Designing a nanobody against a PTS EIIA domain

How can a binder cover exposed leucine and isoleucine side chains while also satisfying the histidines, arginines and loop backbone that lie among them? This is the problem posed by a site on the PTS EIIA type-2 domain of the multiphosphoryl transfer protein from Xanthomonas campestris pv. campestris. Every structure here is computed, and every binding outcome is inferred from those models rather than measured.

Target sequence: APVTPDLVRLRATARDKDDAIAQAAQLLVAAGCVAPGYDASMRRREGLANTFLGHGLAIPHGVGEDRHLVRRDGIAVLQLPEGVEWNPGQTTRLVVGIAAQSDTHITLLRRLTRLIQDPAQLEALFTTDDPAVIVAALTGD

Starting nanobody: QLQLVESGGGLVQAGGSMRLSCAASRNDFPPEVGWHRQAPGKQRELVAKIILDATTEADSVKGRFTISRDNTKNTVYLQMNSLKVEDTAVYYCAAVEFGRGNIYWGQGTQVTVSS

The predicted pose of the binder on its target:
Amino acid sequence: APVTPDLVRLRATARDKDDAIAQAAQLLVAAGCVAPGYDASMRRREGLANTFLGHGLAIPHGVGEDRHLVRRDGIAVLQLPEGVEWNPGQTTRLVVGIAAQSDTHITLLRRLTRLIQDPAQLEALFTTDDPAVIVAALTGD
Amino acid sequence: QLQLVESGGGLVQAGGSMRLSCAASRNDFPPEVGWHRQAPGKQRELVAKIILDATTEADSVKGRFTISRDNTKNTVYLQMNSLKVEDTAVYYCAAVEFGRGNIYWGQGTQVTVSS
Repeated sequence: APVTPDLVRLRATARDKDDAIAQAAQLLVAAGCVAPGYDASMRRREGLANTFLGHGLAIPHGVGEDRHLVRRDGIAVLQLPEGVEWNPGQTTRLVVGIAAQSDTHITLLRRLTRLIQDPAQLEALFTTDDPAVIVAALTGD
Repeated sequence: QLQLVESGGGLVQAGGSMRLSCAASRNDFPPEVGWHRQAPGKQRELVAKIILDATTEADSVKGRFTISRDNTKNTVYLQMNSLKVEDTAVYYCAAVEFGRGNIYWGQGTQVTVSS
């Protein structure tokens, strides 16, 4: 599965959206999923159309032209209990960074939209101290 | 390539309702679609966005406008209720193509709300 405990950073803080994206990219680099410089690709994609999904979730990912930077599929998760402003009036508490050579992001999108339907489960992801909770939520159907 | 066609605009009295439609010219409608509007003398602003089944609406229209998708018709809708004169604008559909990052815009449809 593209999500593993080493790709989950709990109880993080971010200064702003760009810092949150950089932290998610750093997780992907450290795990060998992407080459260095993927954070710039993620920021460029965010500038075209922000990746806020609503309900405290954002899904930053790279532009298609930079697919060569992806070495294997990976999903990084940054838990921000205090949140970060993603857009005016819109706060993100879980940043789900996607590195995909395939259509992995569409599968993840479907999973995330189902989680939005369960506010209690979503709140558990924002507050858990156990990375396995996040991994299980993102790898289940 | 991808062409978007908006429809459903027109003249409506304040307090009324109207539904806009955005249909793709091909069968592969991107998962991310937004409705934007531009009033005279104003900058274009996002009013609602849908990514697969997840929706968000701008604060100015929350509770009055609802974005939805019908995958069987390859169409995205904007239901506008309790319309106000300040909702008068040209409404544009925009779809975001993942991978290349392209944004495709429709030509727009005029909505005019009279008092």

Residues are numbered sequentially along each chain, without an antibody numbering scheme. Each trial makes one or more swaps in the working design, the best nanobody so far.

Trial 1. Q: What do I51Y and A54V in CDR2 do together with V96N in CDR3? A: The prediction is that they probably destabilize the complex, so they are dropped. Binder Tyr51 adds target Ile59 to its Leu53 and Leu109 contacts, Val54 reaches beyond target Thr113 to Ile116, and position 96 stays peripheral. However, binder Lys49 loses its hydrogen bond to the target's Phe52 backbone. That loss may outweigh the added packing, though no single swap can be blamed.

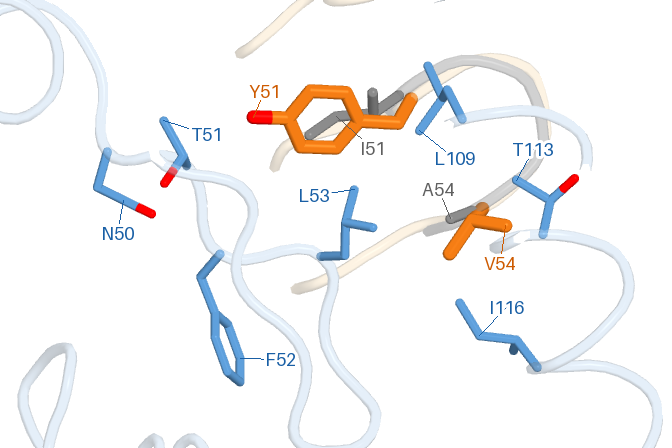
I51Y and A54V near target Phe52, Leu53, Leu109, Thr113 and Ile116, with old side chains gray, new ones orange and target residues blue. The close-ups each come from a single predicted structure, whose polar contacts are dashed; a bond that most other predictions lack is treated as absent in the text.

Trial 2. Q: What follows from G101H in CDR3? A: This swap probably destabilizes the modelled complex and is set aside. The glycine only grazes target Leu48, whereas histidine rests against target Val63 and Glu65. Meanwhile, binder Ala54 and Phe98 lose hold of target Thr113 and Leu109, respectively, suggesting that the new contact comes at the expense of helix packing.

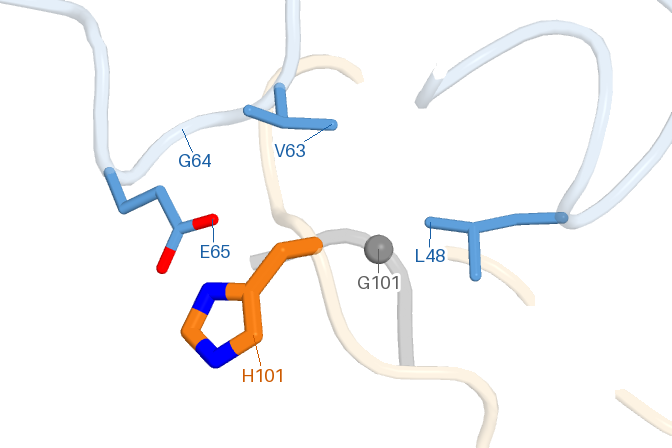
G101H with target Leu48, Val63, Gly64 and Glu65.

Trial 3. Q: How does P31F in CDR1 fare? A: It is predicted to destabilize the complex, and proline stays. Proline only brushes target Ile106, while phenylalanine covers Ile106 and Leu109. Despite some gains elsewhere, binder Ile51 parts from target Leu109 and binder Ala54 from target Thr113. The ring may compete with CDR2 for the same helix.

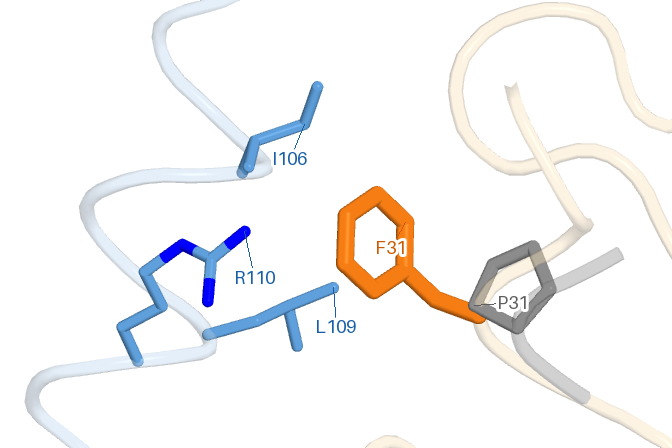
P31F with target Ile106, Leu109 and Arg110.

Trial 4. Q: What happens when K49M in CDR2 joins F98W and R100Y in CDR3? A: Strong destabilization is predicted, and none is kept. In the working design, Lys49 hydrogen-bonds to target Asn50 and Phe52, Phe98 lies against target His61, His105 and Leu109, and Arg100 skims target Gly64. The variant cannot be placed reliably, so its contacts are unknown. Methionine lacks lysine's donor group, which is one possible cause.

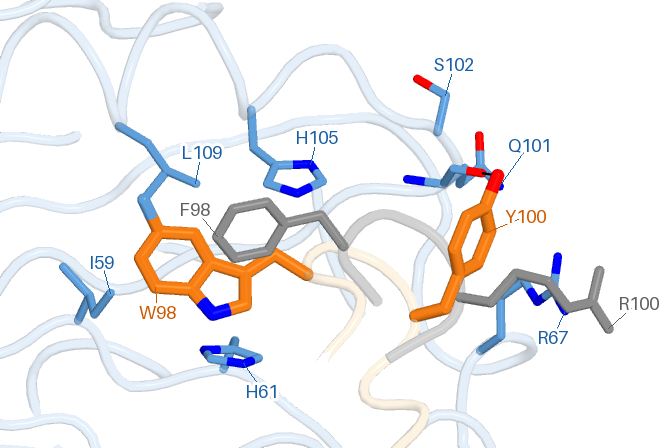
F98W and R100Y, with the old binder overlaid on the new pose, near target Ile59, His61, Arg67, His105 and Leu109.

Trial 5. Q: What does E32F in CDR1 do? A: Predicted stability is about unchanged, and glutamate is retained. Its salt bridge with target Arg45 gives way to ring contacts with target Ile59 and His61. CDR2 gains some packing, while binder Phe98 loses target Leu109. The gains and losses appear to cancel.

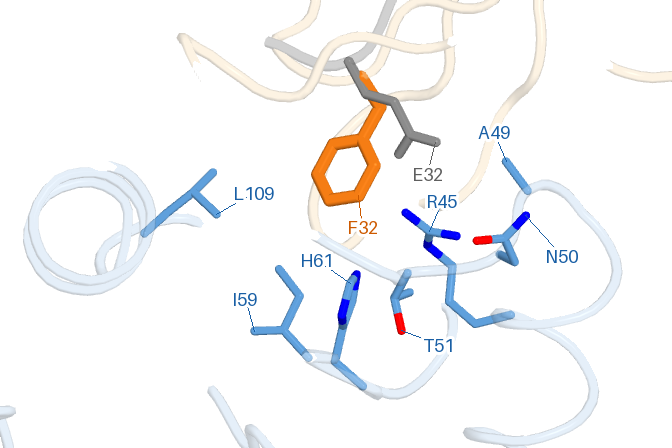
E32F with target Arg45, Asn50, Ile59, His61 and Leu109.

Trial 6. Q: What comes of combining F98Y, G99Y and G101L in CDR3? A: They are predicted to stabilize the complex greatly, and all enter the working design. Binder Tyr98 keeps the phenylalanine's partners and adds target Ile59. Position 99, previously without a steady partner, makes a backbone hydrogen bond to target Arg67. Binder Leu101 nestles against target His61, Val63, Gly64 and His105, where glycine offered little. Fuller coverage around the histidines and a less flexible loop may both help, but the swaps cannot be credited separately.

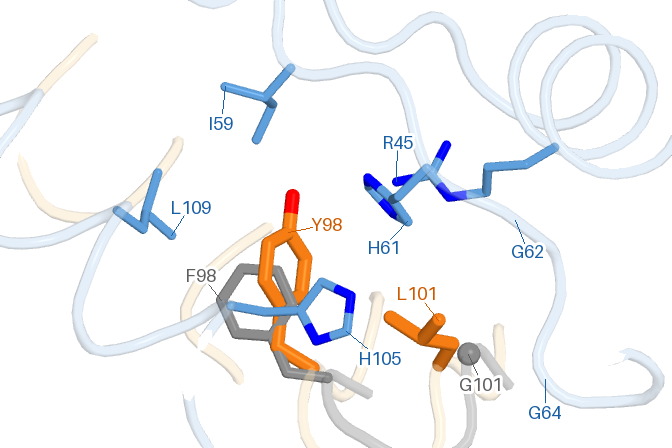
F98Y and G101L, with the old binder overlaid on the new pose, near target Ile59, His61, Gly64, His105 and Leu109.

Trial 7. Q: How does the complex respond to Y98L in CDR3? A: The swap is predicted to destabilize it, so Tyr98 remains. Tyrosine spans target Ile59, His61, His105 and Leu109, but leucine reaches only His105. A new salt bridge from binder Asp53 to target Arg114 does not make up the difference. This broad patch seems to suit a flat aromatic ring.

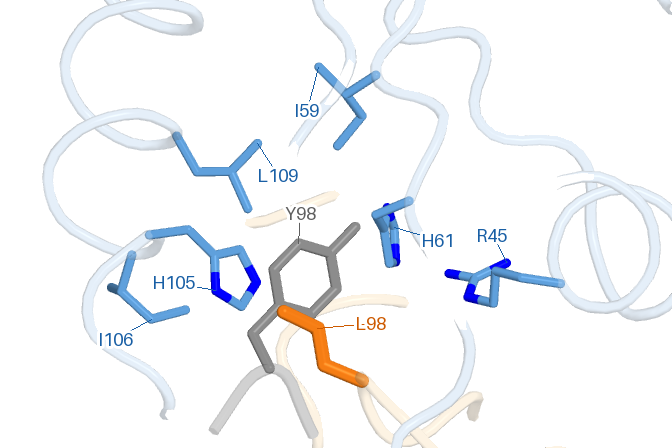
Y98L with target Ile59, His61, His105, Ile106 and Leu109.

Trial 8. Q: What do E32T, L52D and R100L, one in each CDR, do together? A: They are predicted to destabilize the complex severely and are discarded. No dependable binding geometry emerges. Beforehand, binder Glu32 pairs with target Arg45, Leu52 leans on target Leu109, Arg110 and Thr113, and Arg100 makes only glancing contact. Burying aspartate's charge in place of leucine could be costly, but this trial does not isolate that effect.

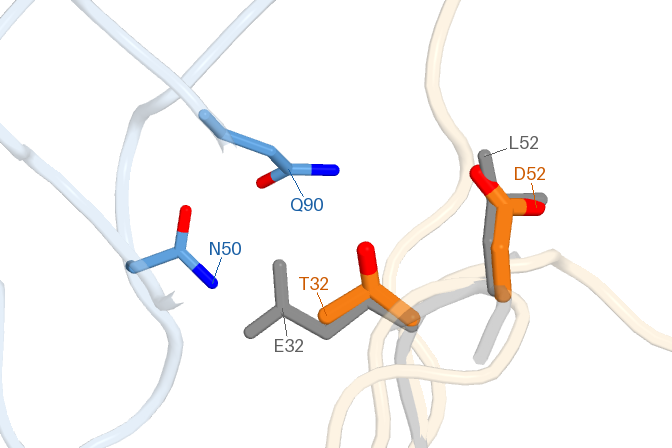
L52D and E32T, with the old binder overlaid on the new pose, near target Asn50 and Gln90.

Trial 9. Q: What is the effect of L101Y in CDR3? A: It sharply destabilizes the predicted complex, and leucine stays. Tyrosine keeps target His61 and Val63, leaves His105 and extends to Val70, Ala99 and Ala100, forming new hydrogen bonds. Yet binder Lys49 loses its bonds to target Asn50, and binder Glu32 loses its salt bridge. Accommodating the larger ring may pull the nanobody away from these polar partners.

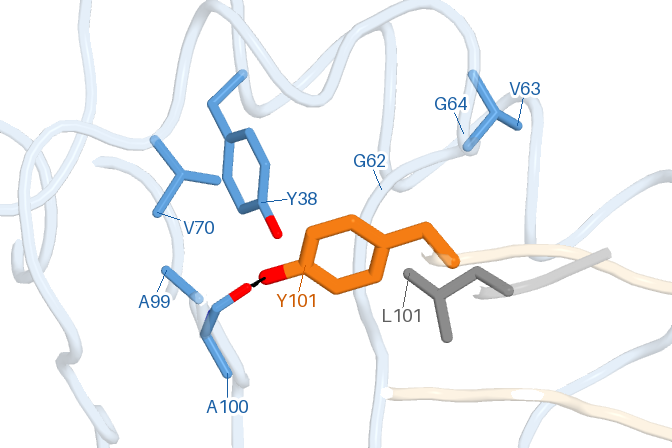
L101Y with target Gly62, Val63, Gly64, Val70, Ala99 and Ala100.

Trial 10. Q: How does I103L in CDR3 turn out? A: Marked destabilization is predicted, so it is rejected. Leucine keeps the isoleucine's contact with target Leu48 and adds Ala49, but the nanobody shifts. Binder Pro31 leaves target Ile106, Glu32 loses target Arg45, and Lys49 loses its bond to the target's Asn50 backbone. Side-chain branching here may help set how the whole binder sits.

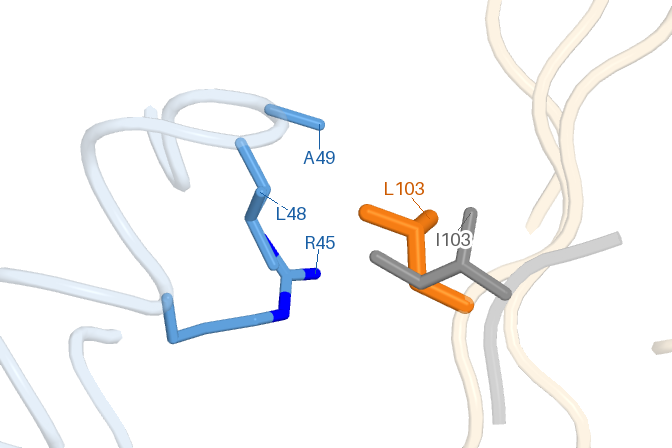
I103L with target Arg45, Leu48 and Ala49.

Trial 11. Q: What does T56V in CDR2 change? A: It is predicted to stabilize the complex and is carried forward. Threonine contacts target Phe52, while valine contacts both Phe52 and Leu53. Replacing a hydroxyl with a methyl plausibly suits these nonpolar neighbours. Binder Ile103 now touches target Arg45, and the salt bridge from binder Glu32 disappears, so that bridge seems dispensable here.

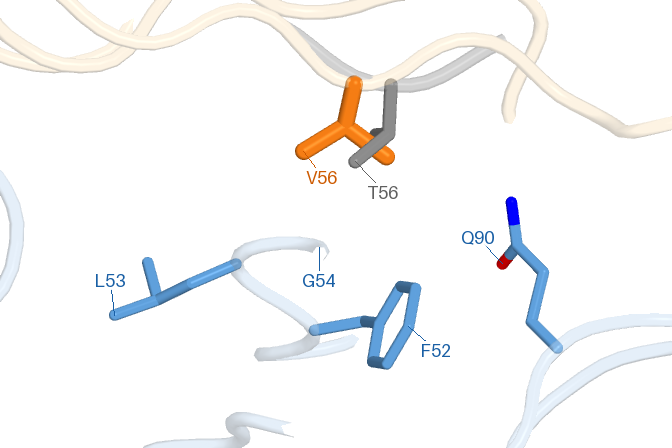
T56V with target Phe52, Leu53, Gly54 and Gln90.

Trial 12. Q: What results from K49S and A58H in CDR2 plus R100H in CDR3? A: The set is predicted to destabilize the complex heavily and is not adopted. The variant's position on the target is too uncertain to read contacts from. Binder Ala58 and Arg100 are marginal beforehand, whereas Lys49 bonds to the backbone of target Asn50 and Phe52. Serine may be too short to reach, although the other swaps could contribute.

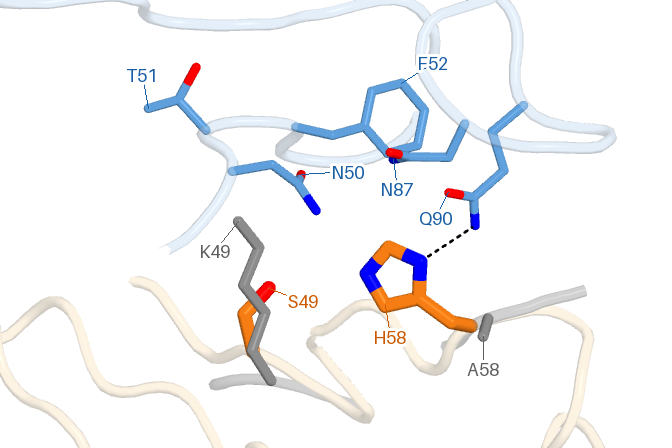
A58H and K49S with target Asn50, Thr51, Phe52, Asn87 and Gln90.

Trial 13. Q: What about E57N in CDR2? A: The modelled complex is about as stable as before, and Glu57 stays. Either residue makes a backbone hydrogen bond to target Gln90, which may explain why the side chain matters little.

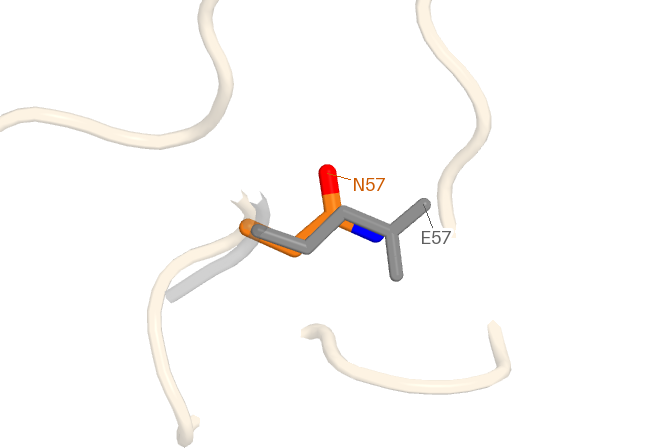
E57N, with no target residue near enough to be drawn.

Trial 14. Q: What does E32T in CDR1 do alone? A: It is predicted to destabilize the complex greatly and is left out. Binder Glu32 now only brushes target Asn50, yet with threonine no trustworthy bound arrangement is found. The contacts do not explain this, especially as phenylalanine is tolerated in trial 5. The result also cautions against blaming trial 8 on L52D.

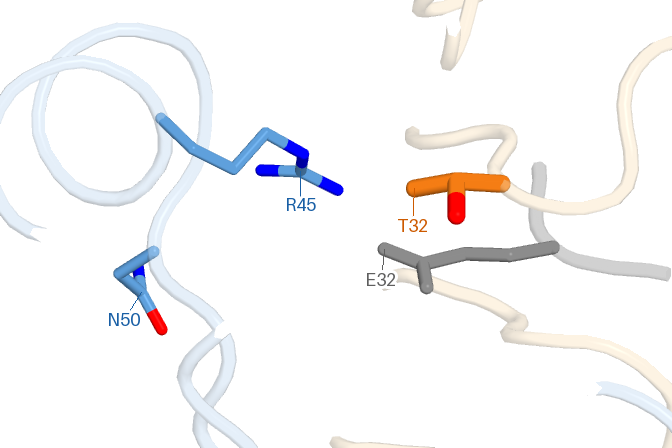
E32T with target Arg45 and Asn50.

Trial 15. Q: How does A54I in CDR2 fare? A: It is predicted to stabilize the complex and joins the working design. Alanine meets only target Thr113, while isoleucine also reaches Ile116, presumably burying more nonpolar helix surface. Valine makes the same contacts in trial 1, where the accompanying swaps may mask a benefit.

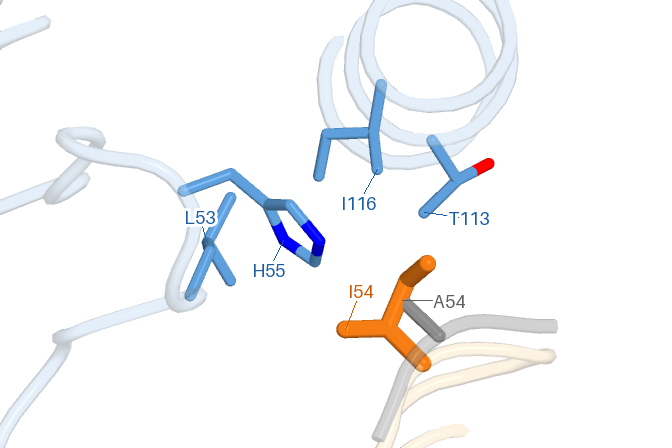
A54I with target Leu53, His55, Thr113 and Ile116.

The best design overall carries A54I, T56V, F98Y, G99Y and G101L. Its interface is modelled with confidence, and its complex is predicted to be far more stable than the starting one.

Final nanobody: QLQLVESGGGLVQAGGSMRLSCAASRNDFPPEVGWHRQAPGKQRELVAKIILDITVEADSVKGRFTISRDNTKNTVYLQMNSLKVEDTAVYYCAAVEYYRLNIYWGQGTQVTVSS

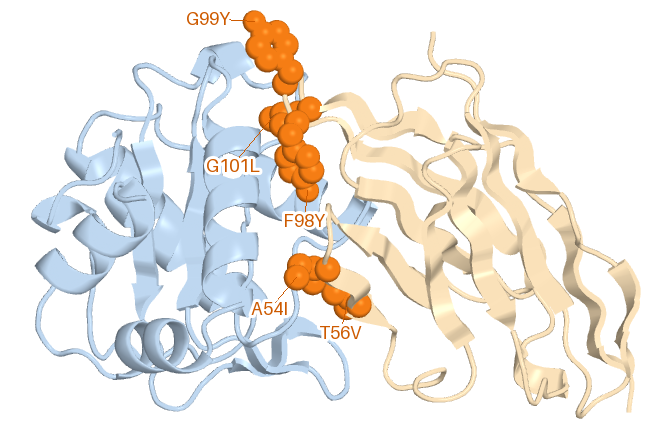
The whole final complex, with the target pale blue, the binder pale orange and side chains that differ from the start as orange spheres.

What does this target want from a binder? In CDR3, the predictions favor an aromatic ring at position 98, spanning target Ile59, His61, His105, Ile106 and Leu109, with leucine at 101 beside the same histidines. They favor isoleucine at 103, against target Arg45 and Leu48. Binder Tyr99 ends up against target Asp103, though its own contribution is untested.

In CDR2, the predictions favor branched nonpolar side chains: Ile54 on target Thr113 and Ile116, and Val56 on target Phe52 and Leu53. Binder Ile51 and Leu52 continue this surface around target Leu109. Binder Lys49 appears to supply a polar anchor to target Asn50 and Phe52, although it is never swapped alone.

The predictions argue against phenylalanine at binder position 31, threonine at 32, leucine at 98 or 103, and tyrosine or probably histidine at 101. Overall, they favor added packing that leaves the binder's seating and its Lys49 hydrogen bonds intact.